# An antibody Fv against ribosome-binding factor A

A tryptophan, set on a helix among lysines and arginines, marks this site on ribosome-binding factor A from Candidatus Liptonbacteria.

Target sequence: MQFFRKERVESLIQKELGEMLRRDFNFESVLVTITSTEVNKKLDNAKVGISTIPSEKGAAVLKKLKSAEKNINWHLLRKINIKPMPHVSFFYDFGPENSSAVEKALIGK

Starting Fv: VH: EVQLVQSGAEVKKPGASVKVSCKASGYTFTDYFYYWVRQAPGQGLEWIGEISLLYDLINFNEKFKSRATLTVDTSTSTAYLELSSLRSEDTAVYYCARVRDVYYWGQGTLVTVSS VL: DIQMTQSPSSLSASVGDRVTITCKASQNIGFLLAWFQQKPGKAPKGLIRSATILESGVPSRFSGSGSGTDFTLTISSLQPEDFATYYCQQDTPDGDTFGQGTKVEIK

The two are predicted to dock like this:
Amino acid sequence: MQFFRKERVESLIQKELGEMLRRDFNFESVLVTITSTEVNKKLDNAKVGISTIPSEKGAAVLKKLKSAEKNINWHLLRKINIKPMPHVSFFYDFGPENSSAVEKALIGK
Amino acid sequence: EVQLVQSGAEVKKPGASVKVSCKASGYTFTDYFYYWVRQAPGQGLEWIGEISLLYDLINFNEKFKSRATLTVDTSTSTAYLELSSLRSEDTAVYYCARVRDVYYWGQGTLVTVSS
Amino acid sequence: DIQMTQSPSSLSASVGDRVTITCKASQNIGFLLAWFQQKPGKAPKGLIRSATILESGVPSRFSGSGSGTDFTLTISSLQPEDFATYYCQQDTPDGDTFGQGTKVEIK
């Protein structure tokens, strides 16, 4: 059994999720971005932040990802093949939206 | 080169047991799920079950759960399917496969159950 | 149990034809569907994984589409070596199931 550090596990998860979201999901004309992949110290949980363009589609995309979490985690478990395999959960990252809003306010002057 | 070599054909009587072997080479044996499928003559593929050493995981098709046993021997890099209480409808070619996201298949083992 | 239903059960086609095989899952399986090709006396061969991803070495005339419950395998221009039986397969945490198969025969 291979020992993996937190950062290596985060990189593996982010890589596989990025490929999966690009190839296996249809978000139509919505751009979906993984903004963070954070694995806890025990390596049993991974929190994955996403953002969308346009931002108003964020709730719908998040709902779609959450409804598929069981299947996504099964795929990752089999594909990454490490122990422990962190359980992935998704959240919406308002960071890009907040940065953009601040930028627009400054420029508008 | 990845290879999965299965044991030879077997002829069994109803009520007996059979143990099919699947010897792996060309890769790290413990890094994969080992998958078992069978195919009766002229019929489709039927999943029996899977085993992962890494995850301490064994899943069965419910149809086989009471009669099937999946094991591995890491010292010989060999996966095993044992099927007990054989019936004539268990006559089939039995396949093993190694899987992670890509399947590599053994050549198949014909098991014939006849009185 | 998740049931996988293929259509048609068999078809006859000529070299060069576009062939379409469908697979329907009894419940939502997301993208966790694979397609296999099998020739008589041989082990199955993987064609497509995750509904749409072409396996290495598989000709580009093969393609997969669909998600959720409805999936399609397409052969854009049938070749002599493509006469075989094709199976869809789901692989979810709930277990594994194959479709009943679709035999593609020469017309």
């Amino acid at each position: 059994m291979q020992f993996f550090r937190k950062e290596r596990v985060e990189s593996l998860i982010q890589k596989e999720l990025g490929e999966m979201l690009r190839r296996d999901f249809n978000f139509e004309s919505v751009l979906v971005t993984i903004t963070s992949t954070e694995v806890n110290k025990k390596l049993d949980n991974a929190k994955v932040g996403i953002s969308t363009i346009p931002s108003e589609k964020g709730a719908a995309v998040l709902k779609k990802l959450k409804s598929a979490e069981k299947n996504i985690n099964w795929h990752l478990l089999r594909k990454i093949n490490i122990k422990p395999m962190p359980h992935v959960s998704f959240f919406y990252d308002f960071g890009p939206e907040n940065s953009s809003a601040v930028e627009k306010a400054l420029i508008g002057k | 080169e990845v290879q999965l070599v299965q044991s030879g054909a077997e002829v069994k009587k109803p009520g007996a047991s059979v143990k099919v072997s699947c010897k792996a080479s060309g890769y790290t044996f413990t890094d994969y799920f080992y998958y078992w499928v069978r195919q009766a003559p002229g019929q489709g593929l039927e999943w029996i079950g899977e085993i992962s050493l890494l995850y301490d995981l064994i899943n069965f098709n419910e149809k086989f759960k009471s009669r099937a046993t999946l094991t591995v021997d890491t010292s010989t890099s060999t996966a095993y399917l044992e099927l007990s209480s054989l019936r004539s409808e268990d006559t089939a070619v039995y396949y093993c496969a190694r899987v992670r996201d890509v399947y590599y298949w053994g050549q198949g083992t014909l098991v014939t159950v006849s009185s | 149990d998740i049931q996988m239903t293929q259509s048609p059960s068999s078809l006859s086609a000529s070299v060069g034809d576009r062939v379409t095989i469908t697979c329907k899952a009894s419940q939502n399986i997301g993208f966790l569907l694979a397609w296999f090709q099998q020739k008589p006396g041989k082990a199955p061969k993987g064609l497509i994984r995750s509904a749409t991803i072409l396996e290495s070495g598989v000709p580009s005339r093969f393609s997969g589409s669909g998600s959720g419950t409805d999936f399609t395998l397409t052969i854009s221009s049938l070749q002599p070596e493509d006469f075989a039986t094709y199976y869809c397969q789901q692989d979810t945490p709930d277990g594994d199931t194959f479709g009943q198969g679709t035999k593609v025969e020469i017309k």

Binder residues carry H: or L: for the heavy or light chain, numbered sequentially along each; target residues have no prefix. Initially, the light chain meets Trp74 and Lys70, the heavy chain covers Leu77 through Lys83, and both form salt bridges with Arg78. All structures and outcomes here are computed predictions, not measurements. Each trial modifies the reference, the best design so far.

## Trial 1

H:F33R, H:L54F and L:T92D are combined. H:Phe33 rests against Leu77 and Arg78, H:Leu54 lies along Asn81 through Lys83, and L:Thr92 grazes Asn71 and Trp74. Here the substitutions sharply lower predicted binding. No reliable pose emerges to show which is responsible.

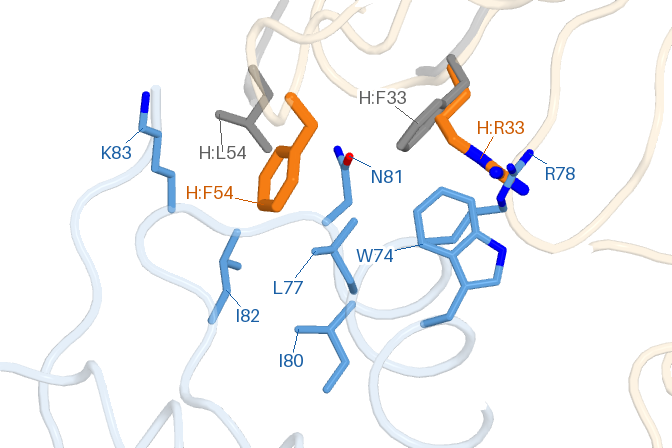
H:L54F and H:F33R overlaid on the reference pose near Leu77, Arg78 and Asn81, with old side chains gray, new ones orange and target residues blue. Here and below, any dashes link polar atoms that lie close in one sampled model; the text counts only contacts that most of the models share.

## Trial 2

H:F33R and L:T92D again replace the ring against Arg78 and the threonine beside Trp74. Carrying both, the binder is predicted to be greatly impaired, with no dependable pose. The loss therefore does not require H:L54F.

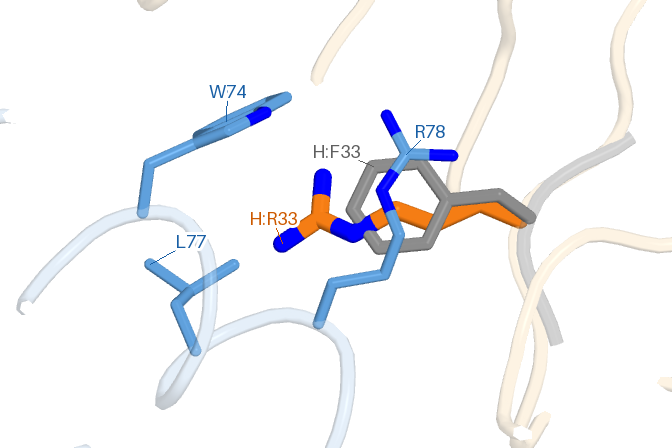
H:F33R overlaid on the reference pose beside Trp74, Leu77 and Arg78.

## Trial 3

H:Y55F removes the hydroxyl from a tyrosine hydrogen-bonded to the Leu77 and Ile82 backbones; H:D101G removes a salt bridge to Lys79. Calculations indicate that the pair strongly disfavors complex formation. The pose is unresolved, and either polar contact could matter.

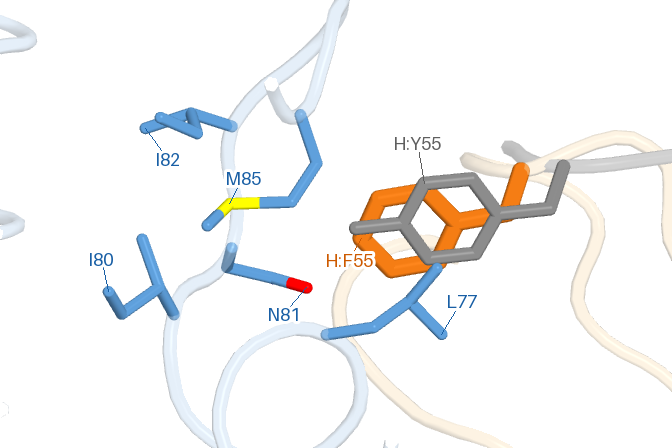
H:Y55F beside Leu77, Asn81 and Ile82.

## Trial 4

H:S52L, H:L54F and L:G30D replace a serine without steady contact, the leucine along Asn81 through Lys83, and a glycine grazing Asn71. The modelled interface is more stable, and this becomes the reference.

H:Leu52 reaches Trp74, H:Phe54 keeps the leucine's partners, and L:Asp30 meets Ala68 and hydrogen-bonds to Asn71. Together these gains may outweigh losing the H:Glu50 bridge to Arg78 and the H:Phe33 contact with Leu77.

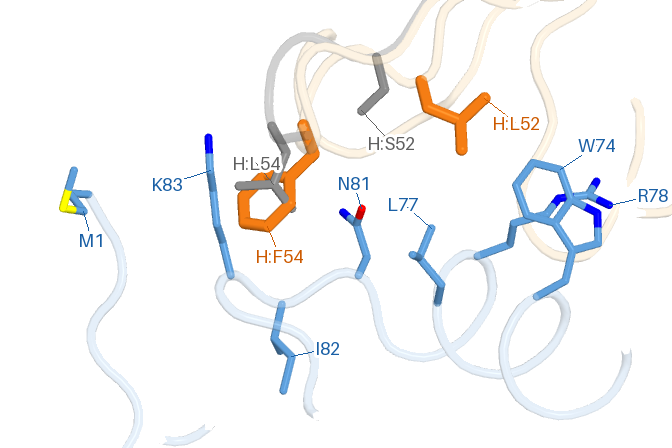
H:L54F and H:S52L near Trp74, Asn81 and Lys83.

## Trial 5

H:Y55W, L:I53E and L:P93I change the backbone-bonding tyrosine, an isoleucine against Arg23, and a proline against Lys70 and Trp74. The computed verdict is a much impaired binder.

L:Glu53 gains a salt bridge to Arg23, and L:Ile93 keeps the proline's partners. H:Trp55 still packs but makes no backbone hydrogen bonds, a possible source of the loss.

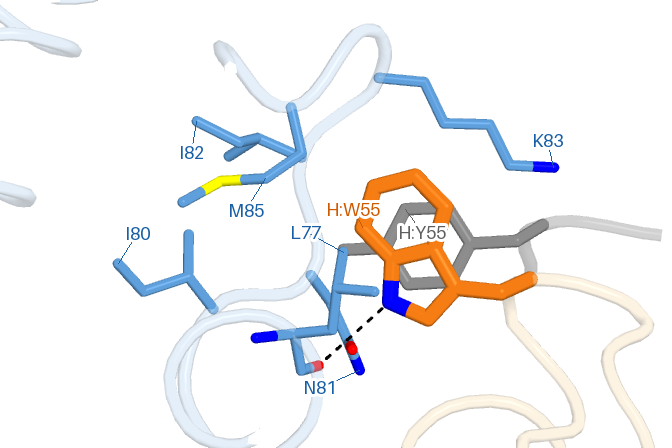
H:Y55W among Leu77, Ile82, Lys83 and Met85.

## Trial 6

L:F31L shrinks a ring nestled among Met20, Asp24, Phe25 and His75. Alongside it, L:D91E lengthens an acid bonded to Trp74 and Arg78, and L:D94G removes a salt bridge to Lys70. Here predicted binding falls steeply. Without a trustworthy pose, the cause stays open.

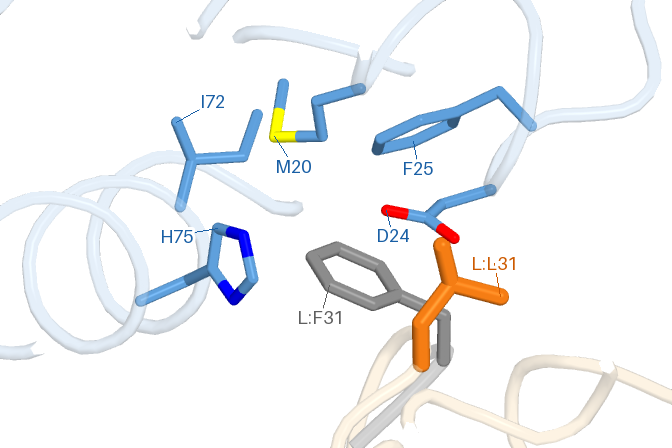
L:F31L overlaid on the reference pose near Met20, Phe25 and His75.

## Trial 7

H:F33Y adds a hydroxyl to the ring against Arg78 and Asn81, while H:Y55G deletes the side chain bonded to Leu77, Asn81 and Ile82. With these, the binder is expected to bind far more weakly, and its placement is uncertain. Losing the tyrosine's packing and hydrogen bonds may contribute.

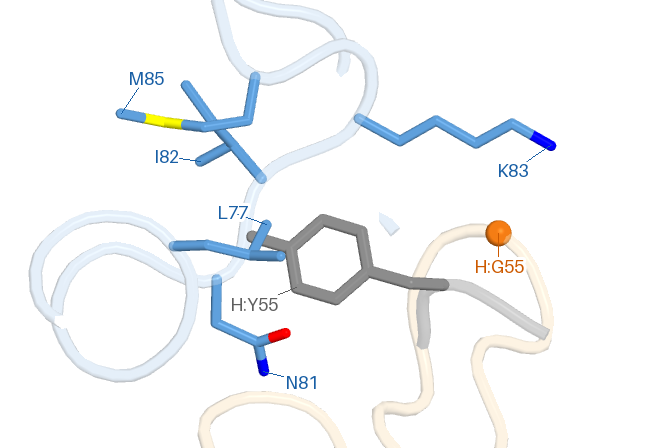
H:Y55G beside Leu77, Asn81 and Ile82.

## Trial 8

H:L52Q and L:L32F replace leucines touching Trp74 and Asn71, respectively. Calculations indicate that they disfavor complex formation.

L:Phe32 adds Ile72 and His75, but H:Gln52 leaves Trp74 and only brushes Asn81. H:Tyr55 and H:Arg100 lose hydrogen bonds to the target backbone, perhaps outweighing gains such as the restored H:Glu50 bridge.

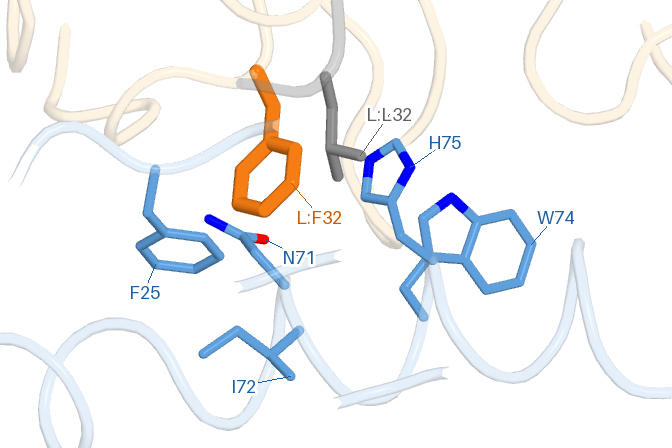
L:L32F near Asn71, Ile72 and His75.

## Trial 9

H:L53P and H:I58K alter residues without steady target contact, and L:I29L alters one grazing Asn71. The interface afterward is predicted to be more stable, and all three enter the reference.

None gains a contact itself. Nearby, H:Thr30 hydrogen-bonds to Lys83, and H:Asp31 bonds to Asn81 through its side chain instead of its backbone, suggesting an indirect effect on loop shape.

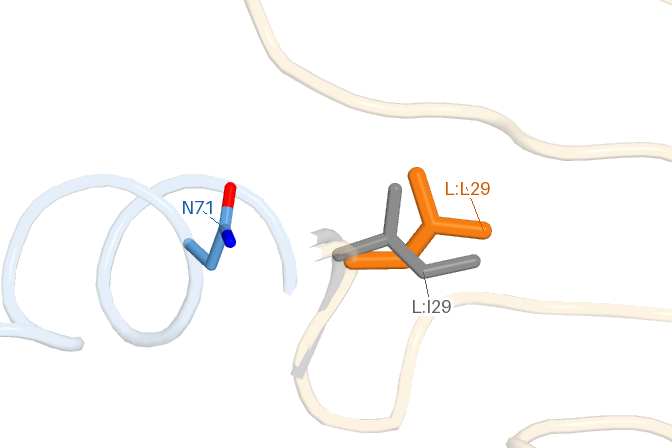
L:I29L beside Asn71.

## Trial 10

L:D30Y replaces the aspartate bonded to Asn71, and L:S50Y a serine skimming Asp24 and His75. The predicted verdict is an impaired binder.

L:Tyr30 trades the Asn71 bond for one to the Ser67 backbone, and L:Tyr50 leans on His75. The added bulk may disturb the fit elsewhere, since H:Asp101 loses its bridge to Lys79 and H:Thr30 its bond to Lys83.

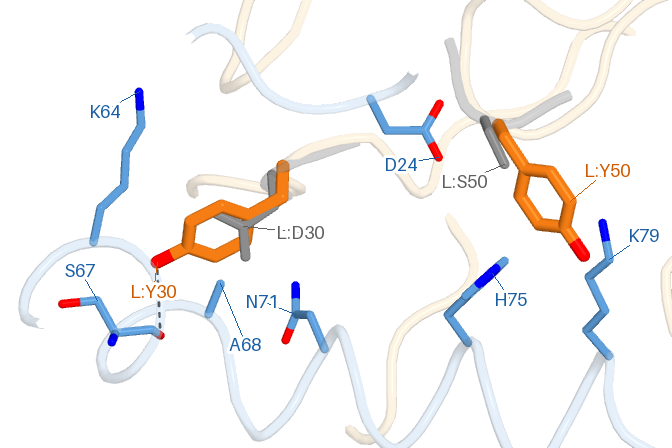
L:D30Y and L:S50Y near Ser67, Asn71 and His75.

## Trial 11

H:D56G removes an acid that no longer holds its initial partner, Lys83; L:D30I removes the one bonded to Asn71. Here the pair greatly lowers computed binding.

L:Ile30 touches Phe25, Ala68 and Asn71, the pose shifts, and the Lys79 salt bridge breaks. As in trial 10, greater bulk seems a poor exchange for the Asn71 hydrogen bond.

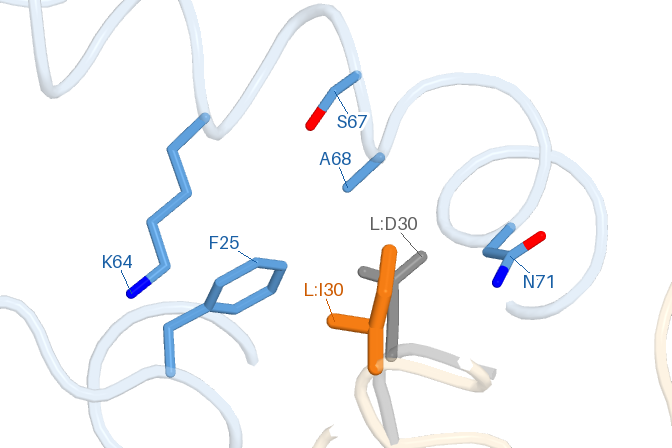
L:D30I near Phe25, Ala68 and Asn71.

## Trial 12

H:F33W enlarges the ring now against Trp74, Leu77 and Arg78, and H:V99T changes a valine grazing Arg78. Carrying both, the binder improves in predicted binding and becomes the reference.

Both positions keep their partners, which the broader indole may cover more fully. Elsewhere, H:Tyr55 bonds to the Ile82 backbone and H:Phe54 reaches Met1, though some packing on Leu77 is lost.

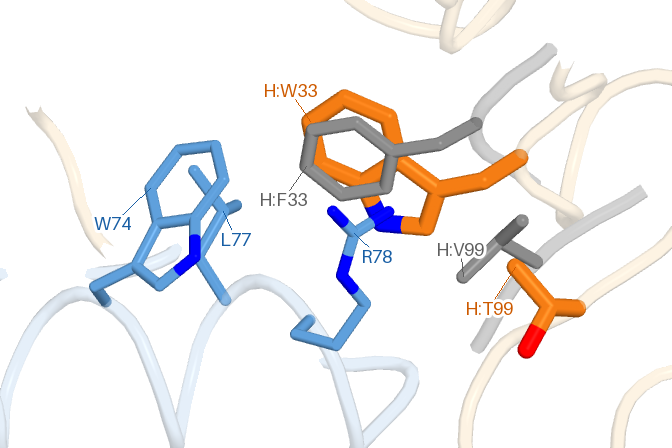
H:F33W and H:V99T beside Trp74, Leu77 and Arg78.

## Trial 13

H:W33R replaces that indole, and L:I53Y the isoleucine against Arg23. Calculations indicate that the pair disfavors complex formation.

L:Tyr53 retains Arg23. H:Arg33 loses Trp74 and Leu77 and sits close to Arg78, so reduced packing and charge repulsion are likely costs.

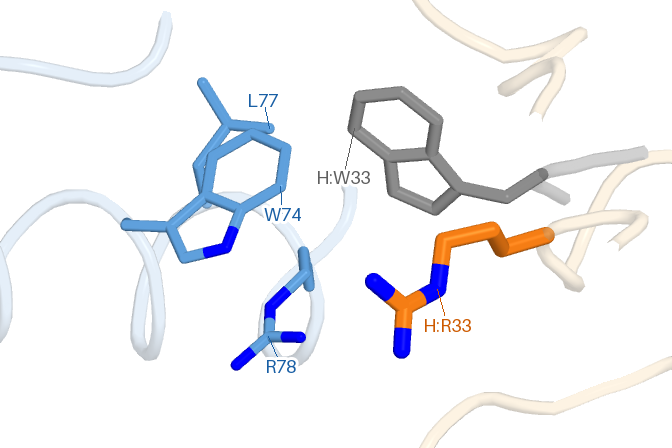
H:W33R beside Trp74, Leu77 and Arg78.

## Trial 14

H:W33R and L:I53Y return with L:T92D, at the threonine skimming Asn71 and Trp74. The modelled interface is far less stable than the reference's, with no settled pose.

Comparison with trial 13 assigns the extra damage to L:T92D. The threonine's faint contacts do not explain this; crowding another acid between L:Asp91 and L:Asp94 might.

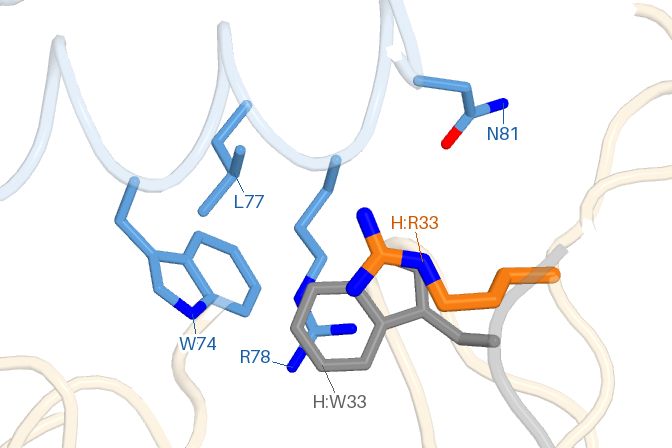
H:W33R near Trp74, Arg78 and Asn81.

## Trial 15

H:F29A, at a residue without steady target contact, joins H:W33R and L:I53Y, which face Arg78 and Arg23. The computed verdict is an impaired binder.

H:Arg33 again brings positive charge near Arg78, and the H:Glu50 bridge disappears. The outcome resembles trial 13, suggesting no major effect of H:F29A.

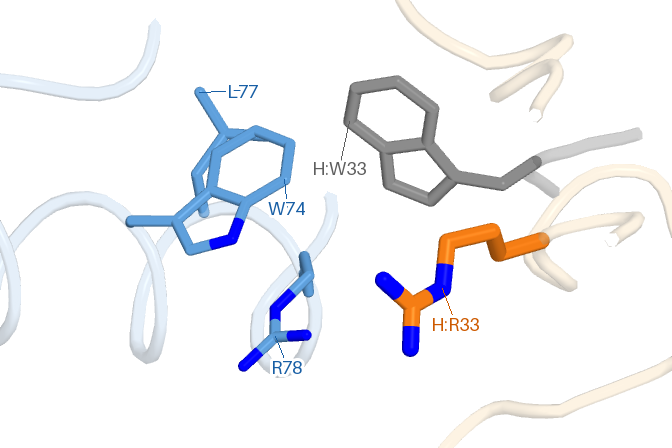
H:W33R with Trp74, Leu77 and Arg78.

## Trial 16

H:W33R and L:T92D replace the indole on Trp74, Leu77 and Arg78 and the threonine near Asn71. Here predicted binding drops sharply, leaving no credible pose. The collapse thus occurs without L:I53Y.

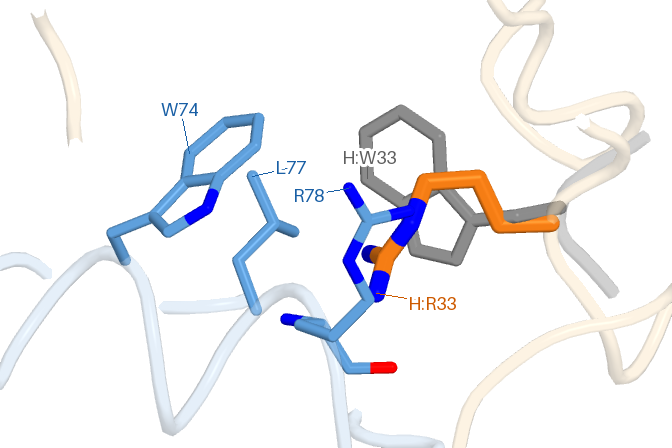
H:W33R overlaid on the reference pose near Trp74, Leu77 and Arg78.

## Trial 17

L:I53Y and L:T92D change the isoleucine on Arg23 and the same threonine. Carrying them, the binder is severely impaired in modelled binding. It finds no reliable pose even with H:Trp33 intact, again implicating L:T92D.

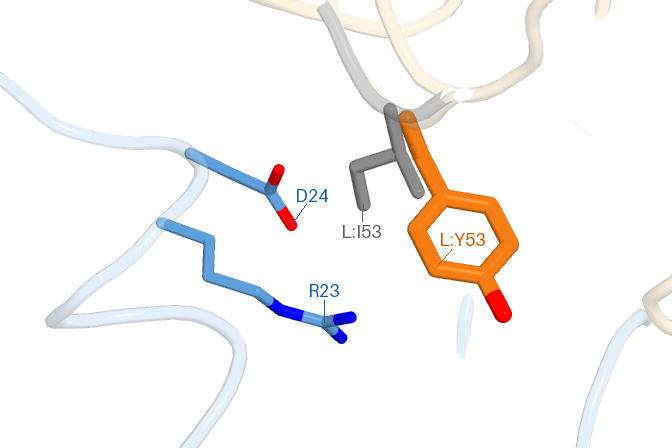
L:I53Y overlaid on the reference pose beside Arg23 and Asp24.

## What the predictions favor

The best design is that of trial 12, predicted to bind far better than the start. It carries H:F33W, H:S52L, H:L53P, H:L54F, H:I58K, H:V99T, L:I29L and L:G30D.

Final Fv: VH: EVQLVQSGAEVKKPGASVKVSCKASGYTFTDYWYYWVRQAPGQGLEWIGEILPFYDLKNFNEKFKSRATLTVDTSTSTAYLELSSLRSEDTAVYYCARTRDVYYWGQGTLVTVSS VL: DIQMTQSPSSLSASVGDRVTITCKASQNLDFLLAWFQQKPGKAPKGLIRSATILESGVPSRFSGSGSGTDFTLTISSLQPEDFATYYCQQDTPDGDTFGQGTKVEIK

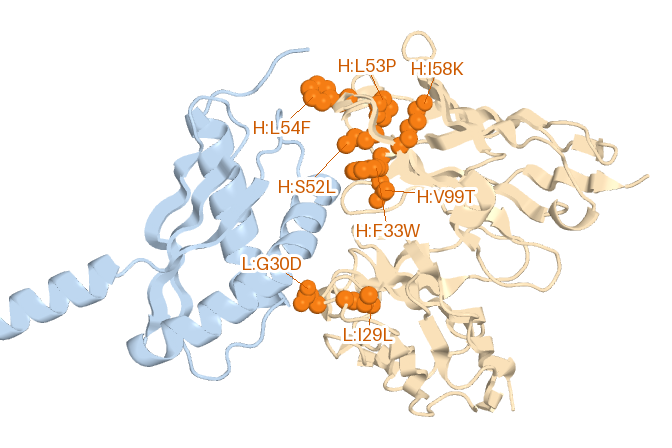
The final complex, with the target pale blue, the binder pale orange and substituted side chains as orange spheres.

The predictions favor a broad aromatic at H:33 over Trp74, Leu77 and Arg78, with L:Phe31 retained against Met20, Phe25 and His75. Acids meet the basic surface at specific points: H:Glu50 and L:Asp91 at Arg78, L:Asp94 at Lys70, and H:Asp31 at Lys83. Hydrogen bonds complete the fit, from L:Asp30 to Asn71 and from H:Tyr55 and H:Arg100 to the target backbone.

Because substitutions come in groups, most single-position preferences remain inferences. Designs fare worse with arginine at H:33, a bulky residue at L:30, or any tested replacement of H:Tyr55. The clearest thing to avoid is aspartate at L:92, which the predictions disfavor even against this positively charged site.